Interviewer: The target is a 3-hydroxyacyl-ACP dehydratase from Flavihumibacter.

Target sequence: MLINDFCTVQNLDNQPGSIKAALHWNSHHAIFEGHFPGQPVVPGVCMLQITKELMELCLARKIALRESGQMKFLQFIDPRITPDVDILISFSQEENGLYTTSATLQKEKVIFFRFTGVFSALQTDEGEI

Starting nanobody, numbered sequentially: DVQLQESGGGLVQAGGSLRLSCAASGSDDTIFSMGWWRQAPGKEREFVARISSQGNPALADSVKGRFTISIDSAENTLALQMNRLKPEDTAVYYCFARYFDKYWGQGTQVTVSS

Co-folded model of the target and the binder:
């Protein structure tokens, strides 16, 4: 789980169909050694994974990405320059446990990550949530 | 530090009802979900019910239609209404809260006699 390891979550506003928070990077995380020596960059796959993890926490349900609409990595995040970003997640629950989702990571009008897609609810092993 | 205080357990005849409560304290962090698990003697701990901060309840198949879970978000108090109790519902019932970490109560005994 990347939350509480790769980043921490601050100022969480958790409303029906809307999740907003600030992410604070752990700039000393081993991921930054591989991405990249001398110039740390938040990996794009971590941005999607954090989005999924935060949704799973708020829904108390495991989910899987079923369909990706847009997935755009618009600017690099160097945690030394941008130690915090805002995450904004909007979703609507469709019939049969589908969540039509949009998400952004942004700071002061700069957008780093933009995602649209559909997650599905998984049959949850309740010990995992 | 997070603390979960359970109440409402006891002895009841089959067909009766009990209401369990759990109060969470010790942190201002967000509670993502709260729920109940139970463990009968000689058995593994099993899921009973959970409610998310989005308001979505989930119940184990064995208790659907008999148990209702609710949360008073103003008081951070979880309740489990248990109706039409059966001897197989006899167990220690543990309150569970998901912050970013998982926290467990000490458990409350529920005993259902024939």
């Amino acid at each position: 789980m990347l939350i509480n390891d790769f980043c921490t979550v601050q100022n969480l506003d958790n409303q029906p169909g809307s999740i907003k928070a600030a992410l604070h990077w752990n700039s000393h995380h081993a991921i930054f050694e591989g991405h990249f020596p001398g110039q740390p960059v938040v990996p794009g796959v971590c941005m999607l994974q954090i989005t999924k993890e935060l949704m799973e926490l708020c829904l108390a349900r495991k989910i899987a990405l079923r369909e990706s609409g847009q997935m755009k990595f618009l600017q690099f995040i160097d945690p030394r320059i941008t130690p915090d970003v805002d995450i904004l997640i909007s979703f609507s629950q469709e019939e049969n446990g589908l969540y039509t989702t949009s998400a952004t990571l942004q700071k002061e009008k700069v957008i780093f990550f933009r995602f649209t897609g559909v997650f599905s609810a998984l049959q949850t092993d309740e010990g995992e949530i | 530090d997070v603390q979960l205080q359970e109440s409402g357990g006891g002895l009841v005849q089959a067909g009766g009802s009990l209401r369990l409560s759990c109060a969470a304290s010790g942190s201002d962090d967000t509670i993502f979900s709260m729920g109940w698990w139970r463990q009968a003697p000689g058995k593994e701990r099993e899921f009973v019910a959970r409610i998310s901060s989005q308001g979505n309840p989930a119940l184990a198949d064995s208790v659907k239609g008999r148990f209702t879970i609710s949360i008073d978000s103003a008081e951070n108090t979880l309740a489990l209404q248990m109706n039409r109790l059966k001897p197989e519902d006899t167990a220690v019932y543990y309150c569970f809260a998901r912050y970013f970490d998982k926290y467990w109560g000490q458990g409350t005994q529920v005993t259902v006699s024939s």

Designer: Every structure and change in binding described here is predicted, not measured.

Interviewer: The first step is T30P, in the binder's CDR1. What happens?

Designer: T30 rests against the target's L12. With proline, the modelled interface improves, so this becomes the working design. P30 keeps that contact, though binder S52 loses touch with target A60. Proline may suit the greasy leucine better, or stiffen the loop.

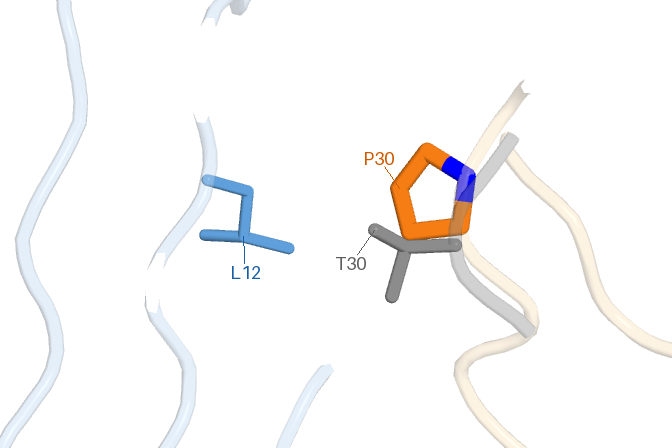
T30P beside target L12, with the old side chain gray, the new one orange and target residues blue. Here and below, any dashes link polar atoms that lie close in one sampled model; the text goes by what most predictions agree on, which may be fewer bonds.

Interviewer: What about N56Y, in CDR2?

Designer: N56 only grazes target L59. The modelled interface deteriorates, and asparagine stays. Tyrosine lies against target L59 and Q93 and hydrogen-bonds to Q93, but binder R98 leaves target L57. The local gain may come at a cost elsewhere.

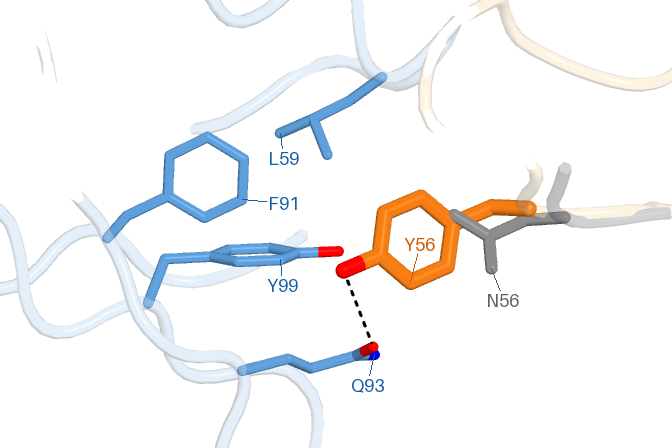
N56Y with target L59, F91, Q93 and Y99.

Interviewer: And R98Q, in CDR3?

Designer: R98 leans on target L57. This swap is dropped, because the modelled interface deteriorates sharply. No reliable binding arrangement emerges. Glutamine is shorter and uncharged, and either difference could matter.

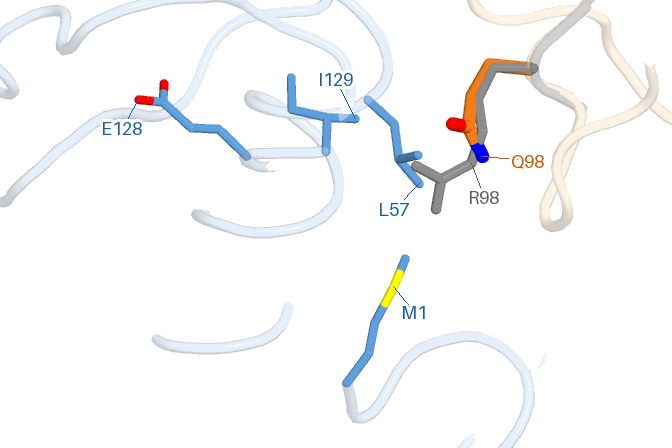
R98Q with target M1, L57, E128 and I129.

Interviewer: How does K102L fare, also in CDR3?

Designer: K102 hydrogen-bonds to the backbone of G127, in the target's tail. The modelled interface deteriorates badly, leaving the nanobody's placement uncertain, so lysine remains. Leucine's side chain cannot donate a hydrogen bond, which may explain it.

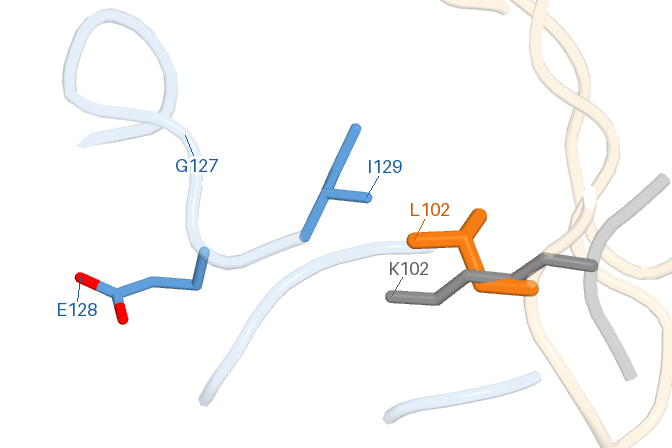
K102L with target G127, E128 and I129.

Interviewer: Suppose the binder takes R98K.

Designer: This again replaces the arginine lying on target L57. The modelled interface deteriorates severely, with no dependable pose, and R98 is retained. Positive charge alone evidently isn't enough; arginine's reach or flat guanidinium group probably matters.

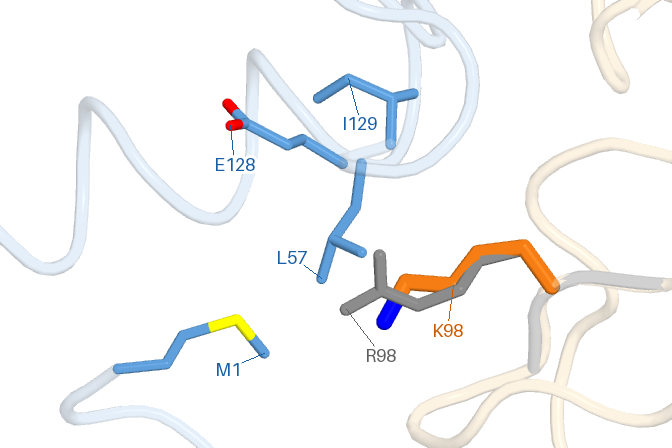
R98K, laid onto the earlier design's pose, with target M1, L57, E128 and I129.

Interviewer: What do Q54W and F100T do together?

Designer: In CDR2, Q54 hydrogen-bonds to target N14 and the backbone of Q15 and G17, and touches C58 and L59. In CDR3, F100 covers target I3, N4, V9 and L57. The pair makes the modelled interface deteriorate greatly and is discarded. The complex can't be placed with confidence. Losing either the polar network or the aromatic cover could be responsible.

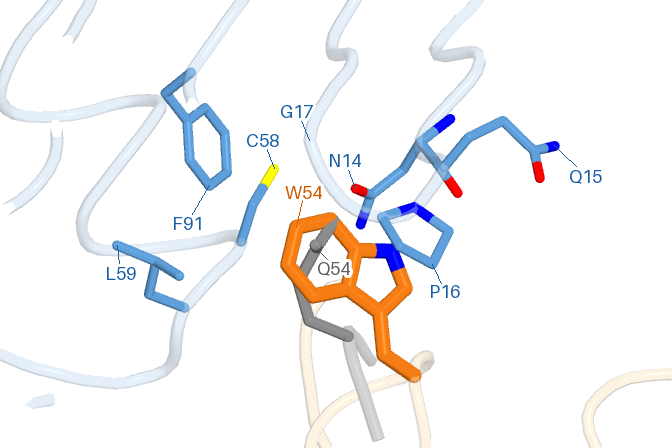
Q54W with target N14, Q15, P16, G17, C58, L59 and F91.

Interviewer: And F32K with R98T?

Designer: F32, in CDR1, sits against target L12, L57 and C58, while R98 shares L57. The modelled interface deteriorates steeply, yielding no trustworthy pose, so neither is kept. Lysine probably suits that hydrophobic patch poorly, but losing R98 could suffice.

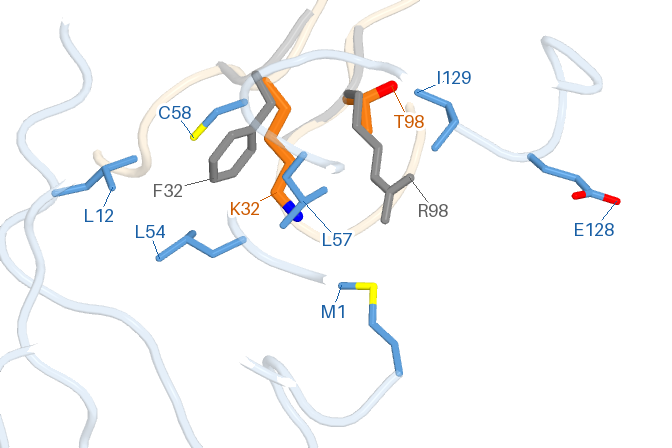
F32K and R98T, laid onto the earlier design's pose, with target residues including L12, L54, L57 and C58.

Interviewer: Next comes F32V with S52Y.

Designer: F32 covers that same patch, and S52, in CDR2, brushes target C58, L59 and A60. Here the modelled interface deteriorates heavily, and both are set aside. There is no credible pose to inspect. Valine may underfill the patch, or tyrosine may crowd its neighbours.

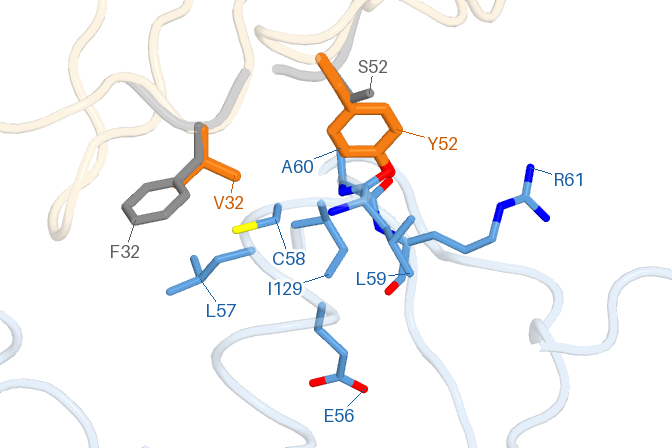
F32V and S52Y, laid onto the earlier design's pose, with target residues including L57, C58, L59 and A60.

Interviewer: What does K102H bring?

Designer: It replaces the lysine bonded to target G127's backbone. The modelled interface deteriorates, so K102 stays. Histidine bonds to target I129's backbone instead. Binder S52 and Q54 gain bonds to target C58, but binder R50 loses its bond to A60, and R98 and F100 both leave L57. The shorter side chain may shift the whole nanobody.

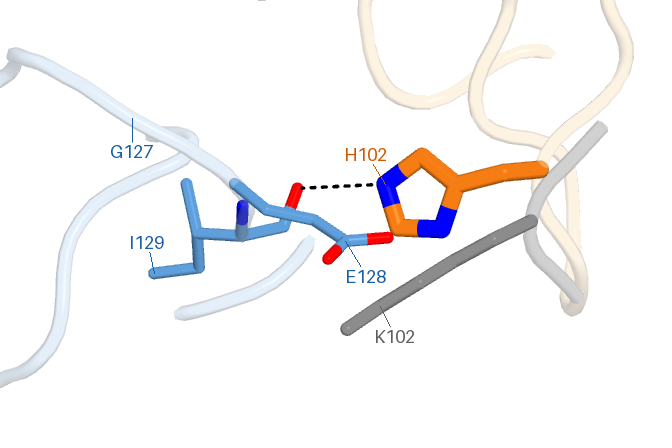
K102H with target G127, E128 and I129.

Interviewer: And S33T, in CDR1?

Designer: S33 scarcely reaches target A60. With the added methyl group, the modelled interface deteriorates, and serine is kept. Threonine does settle against A60, so the contacts don't explain the result.

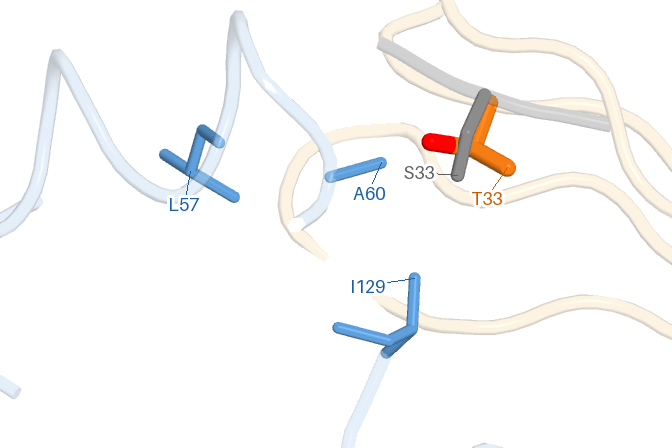
S33T with target L57, A60 and I129.

Interviewer: How about A58D, in CDR2?

Designer: Binder A58 has no consistent contact with the target. The modelled interface improves, and D58 joins the working design. It forms a salt bridge with target R61. Binder K102 also pairs with target E128, and binder R50 bonds to G127's backbone. Matching charges at a previously unused position is the likely benefit.

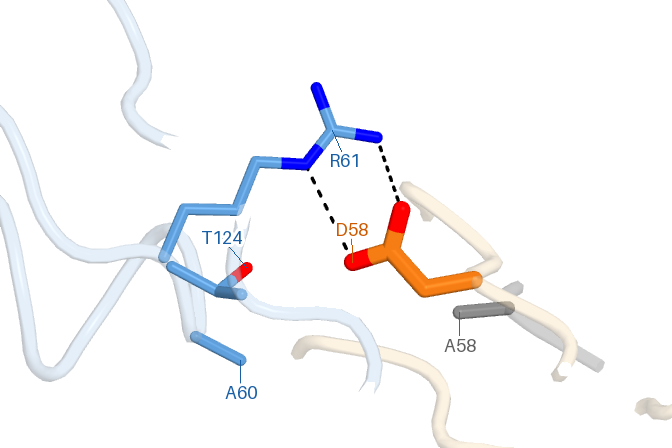
A58D with target A60, R61 and T124.

Interviewer: What follows from Q54N?

Designer: Q54 bonds to target N14 and the backbone of Q15 and G17, and touches C58. Shortening it makes the modelled interface deteriorate, so glutamine remains. Asparagine holds no lasting contact. It has the same amide, but apparently lacks the reach.

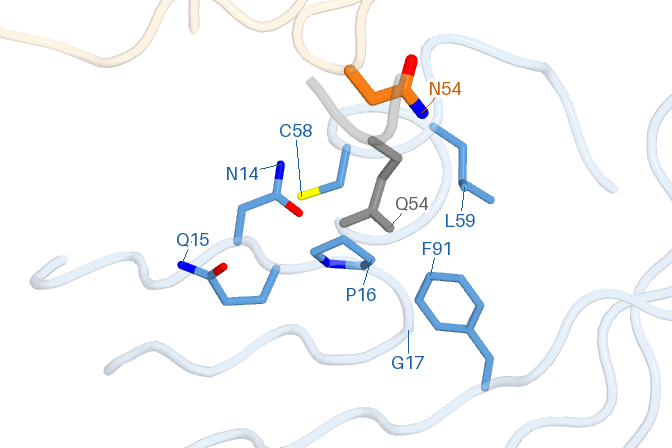
Q54N with target N14, Q15, P16, G17, C58, L59 and F91.

Interviewer: Now take S52A with Y99F.

Designer: By now S52 lies against target L59 and A60, while binder Y99, in CDR3, has no stable contact. Together they make the modelled interface improve, and both enter the working design. A52 keeps L59, and F99 skims target L57. Binder S53 gains contact with target N14 and a backbone bond to C58, and Q54 bonds to target S18's backbone, though K102 loses its salt bridge. Shedding hydroxyls near leucines may help, but neither swap can be credited alone.

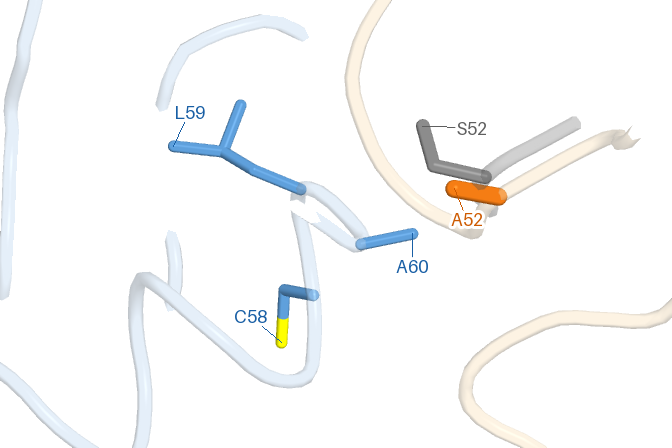
S52A with target C58, L59 and A60.

Interviewer: What about F96G with R98D, both in CDR3?

Designer: F96 lightly touches target I129, and R98 rests on L57. The modelled interface deteriorates drastically, so neither carries forward. No convincing pose is found. Losing arginine fits the earlier pattern, though glycine could also loosen the loop's base.

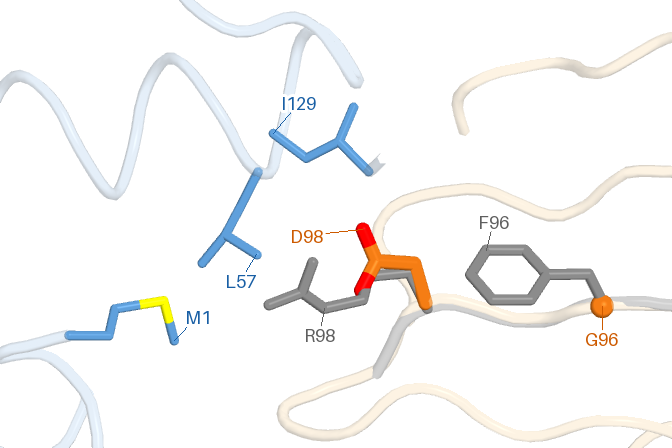
F96G and R98D, laid onto the earlier design's pose, with target M1, L57 and I129.

Interviewer: And P30V?

Designer: P30 sits on target L12. Under valine the modelled interface deteriorates, and proline stays. V30 still touches L12, and binder Q54 picks up target P16, but the recent gains at S53 and the bond to S18 disappear. That suggests proline contributes loop shape beyond simple greasiness.

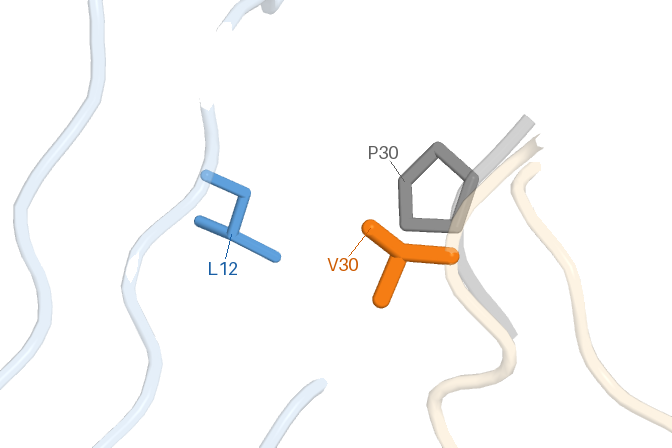
P30V with target L12.

Interviewer: What happens with S53F and Q54F, in CDR2?

Designer: S53 touches target N14 and bonds backbone to backbone with C58. Q54 bonds to target N14, Q15, G17, S18 and C58, and nestles against I19, L59 and F91. The modelled interface deteriorates markedly, and the pair is rejected. F53 finds no steady partner, while F54 lies against N14, Q15 and P16 without hydrogen bonds. The rings probably cannot replace that polar network.

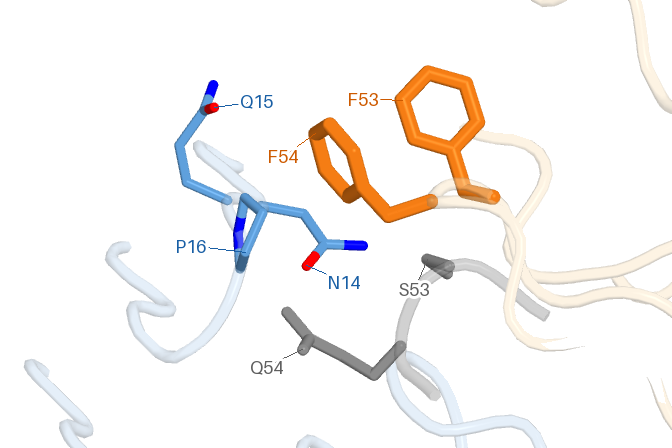
S53F and Q54F, with the old binder laid onto the new pose, beside target N14, Q15 and P16.

Interviewer: Which design comes out best overall?

Designer: The one carrying T30P, S52A, A58D and Y99F. Its modelled interface improves greatly over the start and is predicted with confidence.

Final sequence: DVQLQESGGGLVQAGGSLRLSCAASGSDDPIFSMGWWRQAPGKEREFVARIASQGNPDLADSVKGRFTISIDSAENTLALQMNRLKPEDTAVYYCFARFFDKYWGQGTQVTVSS

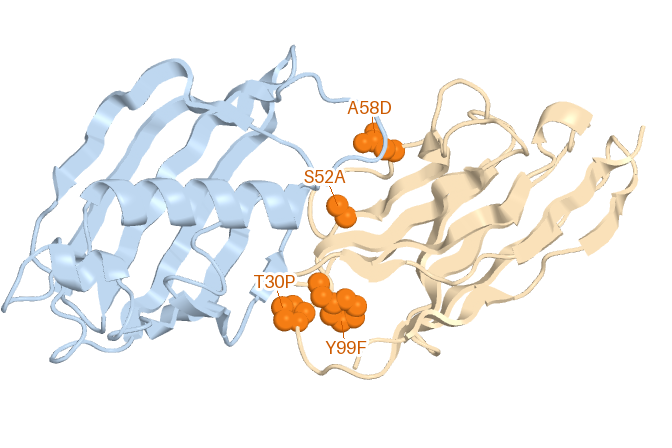
The final complex, with the target pale blue, the binder pale orange and side chains that differ from the start as orange spheres.

Interviewer: So what does this target want from a binder?

Designer: The predictions favor hydrophobic cover around target L12, L57 and C58, supplied by binder P30, F32 and F100, although those phenylalanines are only changed in paired swaps. They favor arginine at binder 98, where even lysine falls short, and glutamine at 54, long enough to bond into the target's N14 to S18 stretch. Small residues at binder 52 and 53 sit well beside target C58 and L59, and aspartate at 58 complements target R61. Near the target's tail, lysine at binder 102 is preferred to leucine or histidine, while framework W37 and F47 touch G127 and E126.

They disfavor replacing R98, shortening Q54 or loading CDR2 with aromatic rings. Extra bulk at binder 33 or 56 also fares worse in the models, even though it adds local contact.